The target is the VHS domain-containing protein of Rodentolepis nana.

Target sequence: MEICDALGETDEGPRDAIRAIRKRLTSSAGKDHISIWYTLILIEACLKNCGRRFQAQVANRDFLHDLIKVLLPKHNPPIQLQTKILYMIKVRFPIFF

Starting binder: NKLLKKVKKKLGGGGSSKELIKAVKKEFRKEAQKAENKMDEYAEELKTASEKGREKVIKKIKKTVDKAVDVEDQAKEAIKEIKKAQ

Predicted structure:
Amino acid sequence: MEICDALGETDEGPRDAIRAIRKRLTSSAGKDHISIWYTLILIEACLKNCGRRFQAQVANRDFLHDLIKVLLPKHNPPIQLQTKILYMIKVRFPIFF
Amino acid sequence: NKLLKKVKKKLGGGGSSKELIKAVKKEFRKEAQKAENKMDEYAEELKTASEKGREKVIKKIKKTVDKAVDVEDQAKEAIKEIKKAQ
Repeated sequence: MEICDALGETDEGPRDAIRAIRKRLTSSAGKDHISIWYTLILIEACLKNCGRRFQAQVANRDFLHDLIKVLLPKHNPPIQLQTKILYMIKVRFPIFF
Repeated sequence: NKLLKKVKKKLGGGGSSKELIKAVKKEFRKEAQKAENKMDEYAEELKTASEKGREKVIKKIKKTVDKAVDVEDQAKEAIKEIKKAQ
């Protein structure tokens, strides 16, 4: 909750958070899937609690592509992580409209 | 805007701004539902796919996501155009 409050204070907070998240996803893919898992849980918590500006950053095409890249065979993602990523992509579309 | 043209054609070339906006939203919801259904299919395909099969499914996932985002962008633009023309 406090992290979400800090992100909501400025227009730039959600953008900075998503940049850090994207760096975590790309650097951890194939190396530290536990870190990716907790990063995805953080994203879900922020989507629930942190308003439309964070949702817009998660909705970004480039962010969705980063999620898809984690699935690449070279990263050998566990089945649980694959399922979580596909679920998050699936639920992204009903959020808007 | 391809989406707006498609919607105007379905309405017989006419319709109020409210009717056009509702039709645009309905068309996007239809496309979003298609994308959701495909994600369920791809999740099942990935469970049993070979390494080469996984790459193919991942390409399909990217294509499906890109299409849905494109339609969403068209819907947002169409609504702006409709409101501007009021």

All structures and binding outcomes here come from prediction rather than measurement.

## Round 1: Glu51Asp

Glu51, in the binder's third helix, rests against target Pro73. Predicted affinity following Glu51Asp turns out about the same, so the starting design remains the template, the best design so far. Aspartate still reaches the proline, which suggests that a shorter acid suffices.

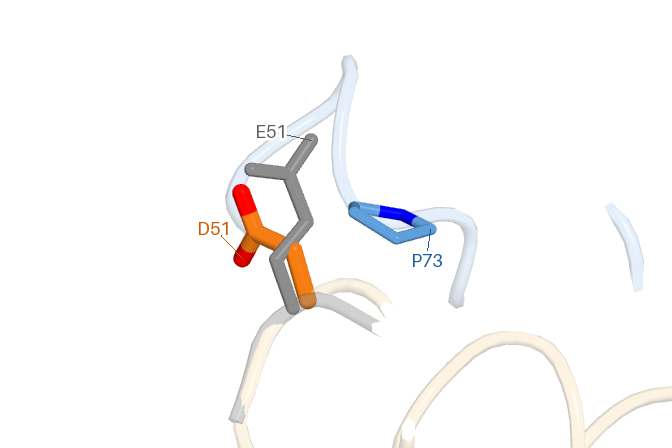
Glu51Asp beside target Pro73, with the old side chain gray, the new one orange and target residues blue. In every panel, a dashed line is a polar contact in that particular model; a bond that most other predictions lack is treated as absent in the text.

## Round 2: Met39Asp

Met39, in the binder's second helix, lies against target Ile89 and Lys90. The Met39Asp variant loses predicted affinity and is dropped. Aspartate only grazes Ile89. Binder Glu36 gains a salt bridge to Lys90, but that apparently cannot make up for replacing a long, hydrophobic side chain with a short, charged one.

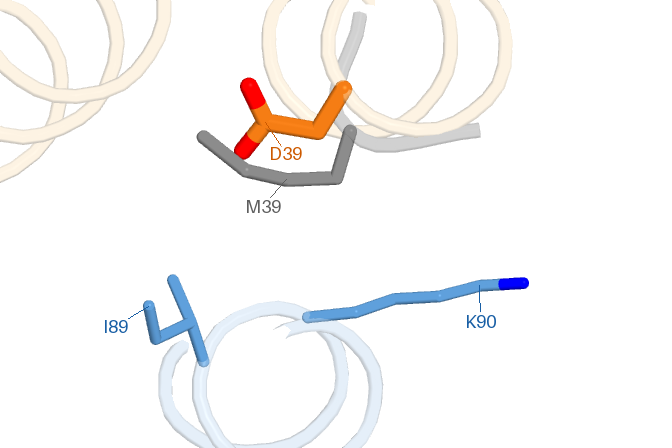
Met39Asp with target Ile89 and Lys90.

## Round 3: Ile58Val/Ile79Tyr

In the third helix, Ile58 meets target Leu71 and Leu72, while Ile79 touches target Phe97. Ile58Val/Ile79Tyr is predicted to leave binding roughly unchanged, and the template stays. Valine retains both leucines, whereas tyrosine finds no stable partner. The contact from position 79 may be dispensable, though paired edits can mask each other.

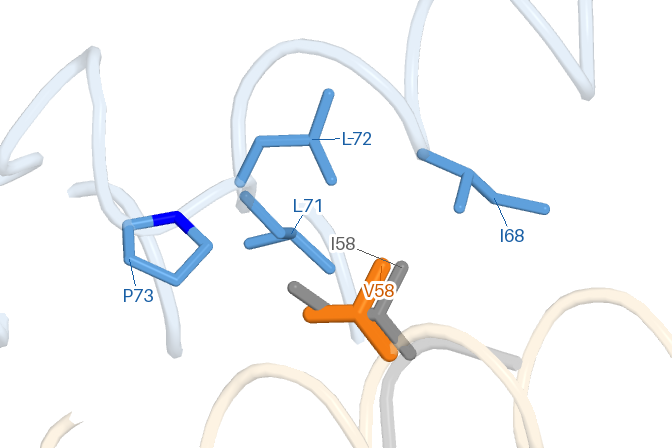
Ile58Val with target Ile68, Leu71, Leu72 and Pro73.

## Round 4: Glu55Leu/Glu72Asp

Also in the third helix, Glu55 touches target Pro73 and Glu72 forms a salt bridge with target Arg92. With Glu55Leu/Glu72Asp, computed affinity about matches the template's, and neither edit is kept. Leucine merely brushes the target, and aspartate trades Arg92 for Phe96. New binder contacts with target Phe93 and Phe96 may offset the lost bridge.

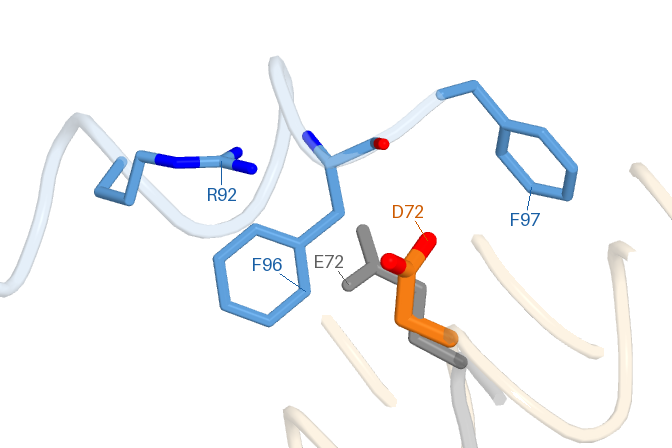
Glu72Asp with target Arg92, Phe96 and Phe97.

## Round 5: Val69Tyr

Val69, midway along the third helix, touches target Arg61 and Phe93. Predicted affinity following Val69Tyr turns out higher, making this the new template. Tyrosine keeps those partners and extends to target Ala59, Asn60, Leu64 and Arg92, hydrogen bonding to Arg92 and the backbone of residues 59 to 61. A large ring with a polar tip plausibly suits this mixed hydrophobic and polar surface.

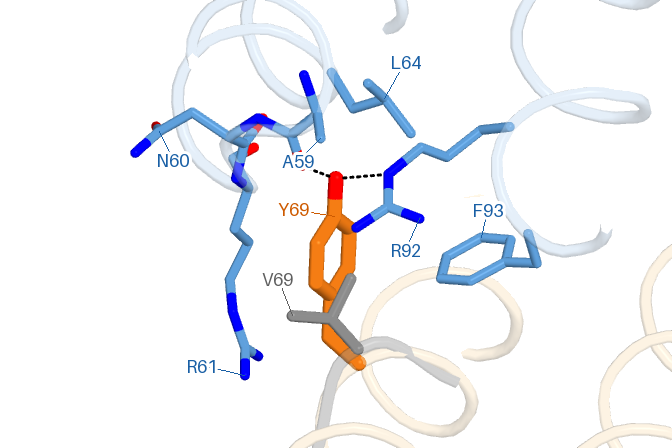
Val69Tyr among target Ala59, Asn60, Arg61, Leu64, Arg92 and Phe93.

## Round 6: Phe28Tyr

Phe28, in the second helix, sits against target Phe93 and Phe97. The Phe28Tyr variant keeps about the same predicted affinity and is not adopted. The ring holds both partners and the hydroxyl bonds to Phe93's backbone, perhaps gaining little more than it costs to shed water.

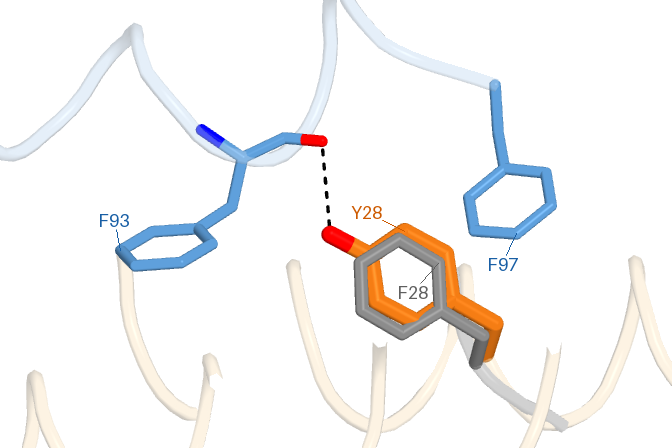
Phe28Tyr with target Phe93 and Phe97.

## Round 7: Glu72Lys

Binder Glu72 pairs with target Arg92 and also touches Phe97. Glu72Lys is predicted to weaken binding greatly and is discarded. Lysine contacts Phe96 instead, and both the salt bridge and binder Tyr69's hydrogen bond to Arg92 disappear. Since round 4 tolerates losing the bridge, placing a positive charge near the arginine is probably the greater problem.

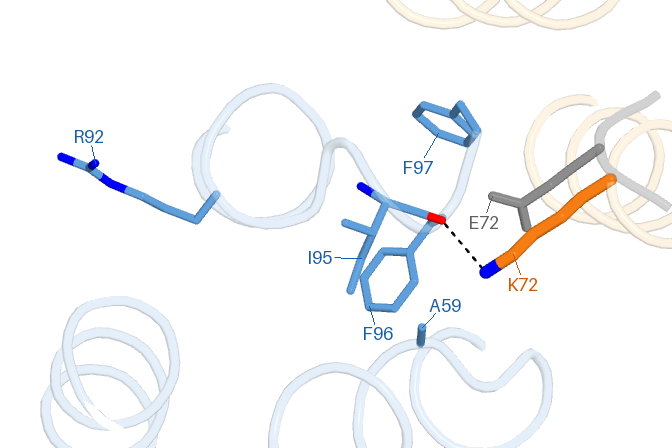
Glu72Lys with target Ala59, Arg92, Ile95, Phe96 and Phe97.

## Round 8: Lys76Tyr

Lys76, late in the third helix, leans on target Phe97. With Lys76Tyr, computed affinity is about level with the template's, so the edit is set aside. Tyrosine also meets only Phe97, and its ring seems to offer no more than lysine's hydrocarbon stem.

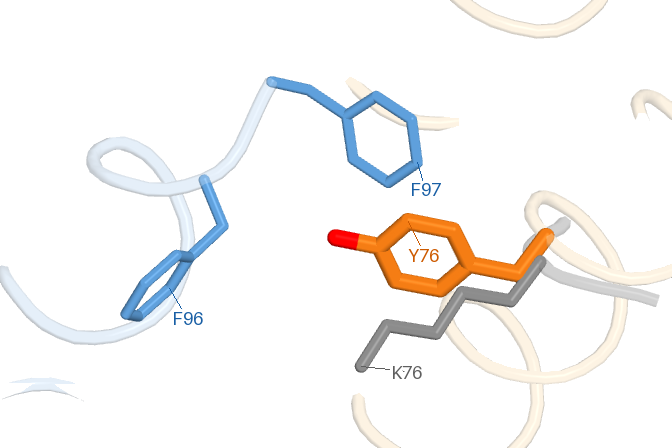
Lys76Tyr near target Phe96 and Phe97.

## Round 9: Lys76Phe

The same binder lysine, next to target Phe97, now becomes phenylalanine. Predicted affinity following Lys76Phe turns out higher, and the edit joins Val69Tyr in the template. This ring engages target Phe96 as well as Phe97. Without tyrosine's hydroxyl to accommodate, it may settle more fully into the aromatic patch.

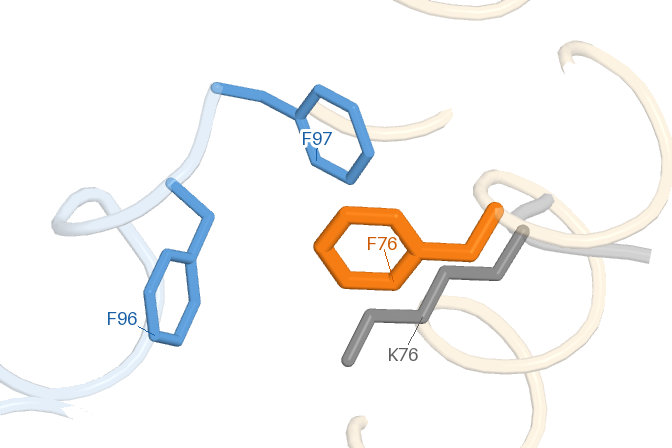
Lys76Phe near target Phe96 and Phe97.

## Round 10: Ala43Ile/Ala68Glu

Ala43 in the second helix touches target Leu86, and Ala68 in the third touches target Phe93. The Ala43Ile/Ala68Glu variant suffers a large loss of predicted affinity and is dropped. Both replacements keep their partners, so the contacts do not explain the decline. Crowding, or burying a charge against Phe93, could be responsible, but neither edit can be singled out.

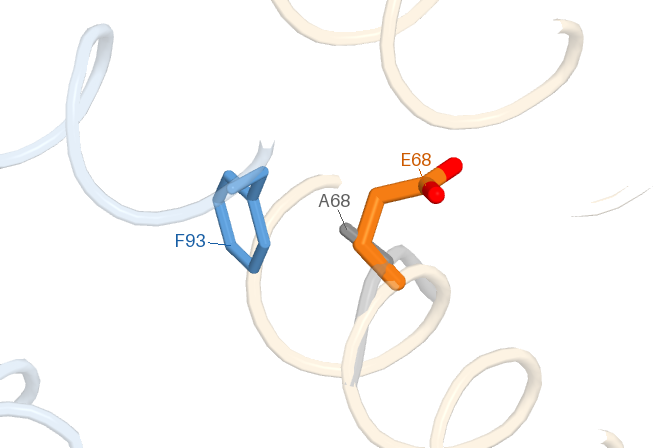
Ala68Glu against target Phe93.

## Round 11: Phe28Tyr/Ile58Val

Binder Phe28 contacts target Phe93 and Phe97, and binder Ile58 contacts target Leu71 and Leu72. Phe28Tyr/Ile58Val is predicted to strengthen binding, and both edits enter the template.

Tyrosine bonds to Phe93's backbone and stays against Phe97, valine keeps both leucines, and binder Val65 gains contact with Phe93. Each edit appeared earlier in a neutral variant, so the benefit may depend on their combination or on the template's other changes.

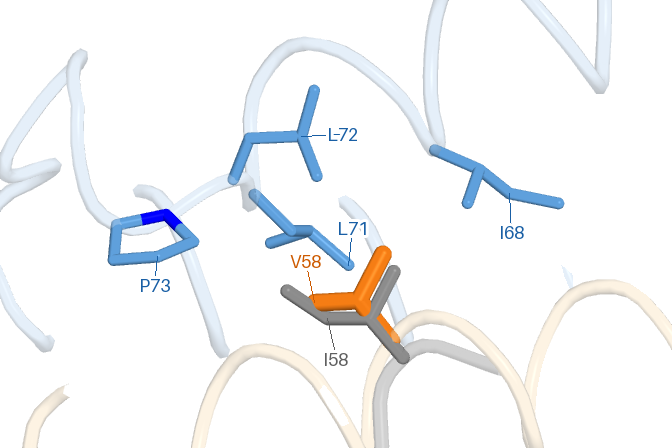
Ile58Val with target Ile68, Leu71, Leu72 and Pro73.

## Round 12: Arg54Gln

Arg54, early in the third helix, touches target Pro73 and hydrogen bonds to target Gln82. With Arg54Gln, computed affinity roughly equals that of the template, which is retained. Glutamine keeps only the proline contact, implying that the bond to Gln82 contributes little.

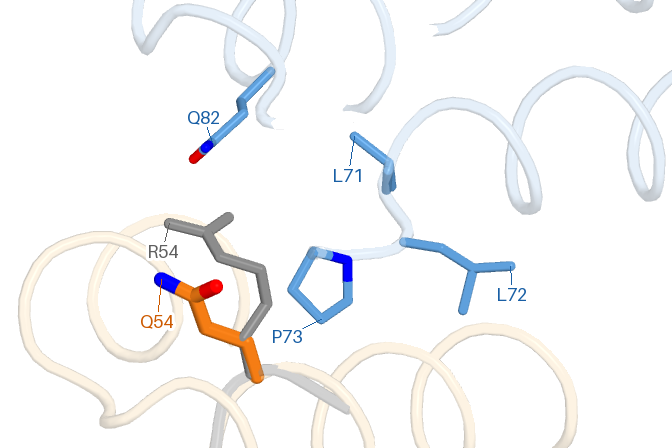
Arg54Gln with target Leu71, Leu72, Pro73 and Gln82.

## Round 13: Arg54Lys/Glu72Asp

Binder Arg54 meets target Pro73 and Gln82, while binder Glu72 meets target Arg92 and Phe97. Predicted affinity following Arg54Lys/Glu72Asp turns out lower, and the pair is rejected.

Lysine loses Gln82. Aspartate keeps the salt bridge but swaps Phe97 for Phe96, and binder Tyr69 loses its Arg92 hydrogen bond and Phe93 contact. The shorter acid may unsettle the tyrosine, which was absent in round 4, though neither edit is isolated here.

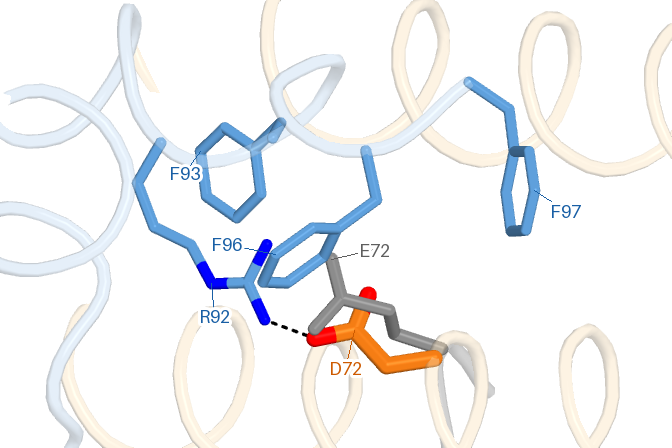
Glu72Asp with target Arg92, Phe93, Phe96 and Phe97.

## Round 14: Glu36His

Glu36, in the second helix, lies along target Lys90. The Glu36His variant loses predicted affinity and is not kept. Histidine touches target Lys90 and Ile95 and bonds to the backbone of Lys90 and Phe93. However, binder Tyr28 loses its hydrogen bond to Phe93, and Tyr69 its bond to Arg92. The new contacts seem to come at the expense of more useful ones.

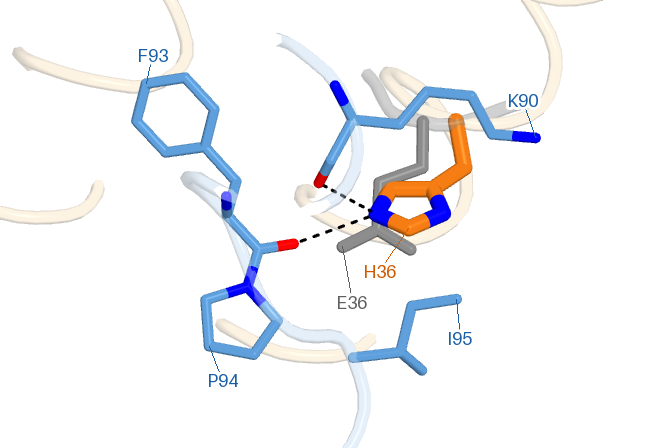
Glu36His with target Lys90, Phe93, Pro94 and Ile95.

## Round 15: Glu55Ala/Tyr69Val

Binder Glu55 touches target Pro73, while binder Tyr69 spans the surface from target Ala59 to Phe93. Glu55Ala/Tyr69Val is predicted to leave binding about unchanged, so the template stands.

Alanine hardly reaches Pro73, and valine retains only target Arg61. Given round 5, the contacts do not readily explain this tie. New contacts from binder Ala35 and Glu36 to Phe93 may compensate, or Glu55Ala may hide a loss.

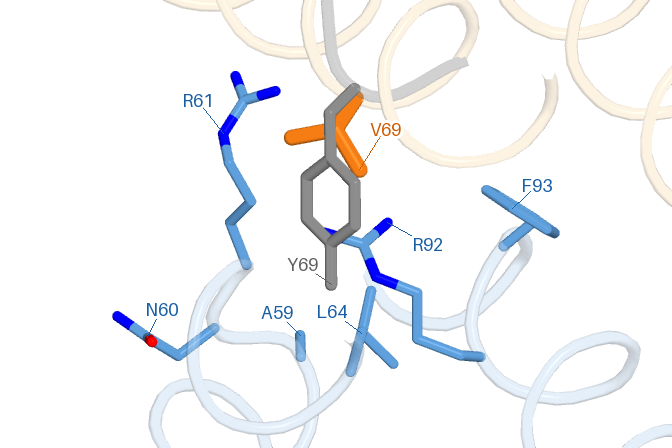
Tyr69Val among target Ala59, Asn60, Arg61, Leu64, Arg92 and Phe93.

## Round 16: Asp73Phe

Asp73, in the third helix, forms a salt bridge with target Arg61. With Asp73Phe, computed affinity stays near the template's, and the edit is left out. Phenylalanine makes no lasting target contact. The bridge is probably redundant, since binder Asp66 and Asp70 also pair with Arg61.

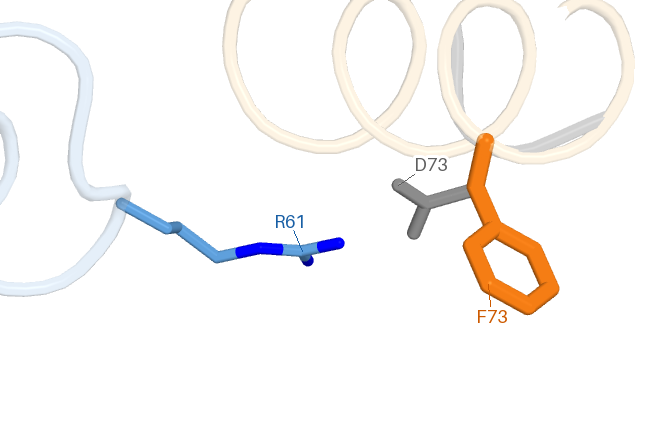
Asp73Phe near target Arg61.

## Round 17: Glu36Val/Arg54His

Binder Glu36 touches target Lys90, and binder Arg54 meets target Pro73 and Gln82. Predicted affinity following Glu36Val/Arg54His turns out much the same, leaving the template in place. Valine retains Lys90, while histidine keeps Pro73 and bonds to target Leu71's backbone instead of Gln82. Neither original charge appears essential, so round 14's loss more likely reflects histidine's fit at position 36.

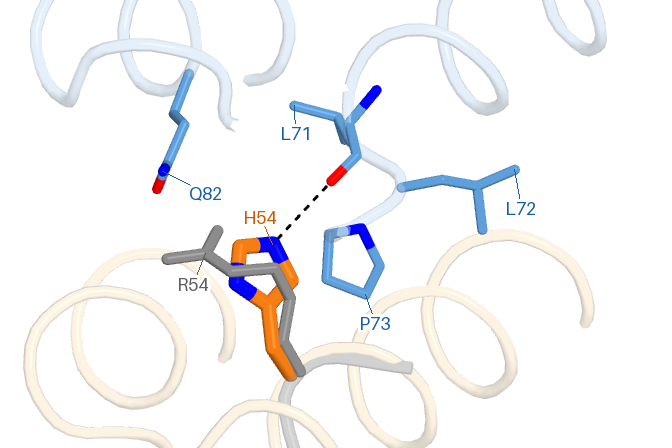
Arg54His with target Leu71, Leu72, Pro73 and Gln82.

## Round 18: Ile61Trp

Ile61, in the third helix, nestles against target Ile68 and Leu86. The Ile61Trp variant loses a great deal of predicted affinity and is discarded. Tryptophan adds target Ile89, but binder Arg54, Val58 and Glu72 lose target Gln82, Leu72 and Phe97, respectively. The bulky ring probably wedges the helix out of position.

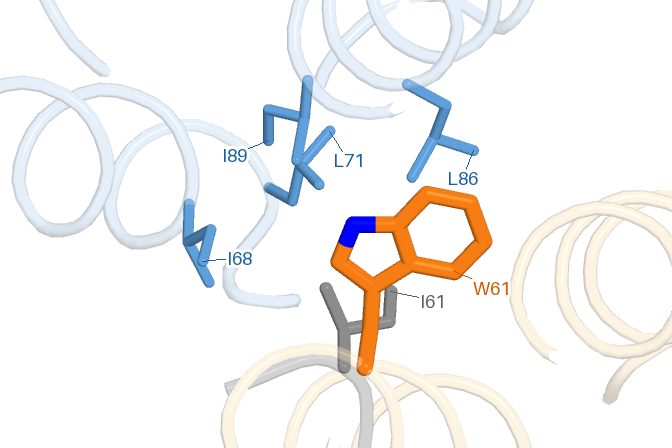
Ile61Trp with target Ile68, Leu71, Leu86 and Ile89.

## What the predictions favor

The best design is the template from round 11, Phe28Tyr/Ile58Val/Val69Tyr/Lys76Phe. It has a confidently modelled interface and is predicted to bind far better than the start.

Final binder: NKLLKKVKKKLGGGGSSKELIKAVKKEYRKEAQKAENKMDEYAEELKTASEKGREKVVKKIKKTVDKAYDVEDQAFEAIKEIKKAQ

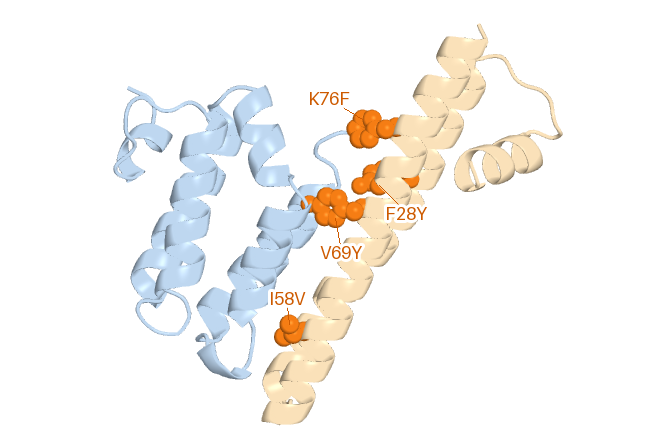
The final complex, with the target pale blue, the binder pale orange and side chains that differ from the start as orange spheres.

Along the target's hydrophobic surface of Ile68, Leu71, Leu72, Leu86 and Ile89, the predictions favor moderately sized nonpolar binder residues: Met39, Val58 and Ile61. Around target Phe93, Phe96 and Phe97, they favor phenylalanine at binder position 76 and tyrosine at 28, the latter alongside Val58. Tyrosine at 69 adds contacts and hydrogen bonds, although its advantage depends on context.

The target's Arg61, Lys90 and Arg92 are met by binder acids, with the clearest support for Glu72 opposite Arg92. Binder positions 51, 54, 55, 73 and 79 appear more forgiving.

The predictions argue against lysine at binder position 72, aspartate at 39, tryptophan at 61, histidine at 36, and the pairs Ala43Ile/Ala68Glu and Arg54Lys/Glu72Asp. They favor added contacts chiefly where the surrounding interface stays intact.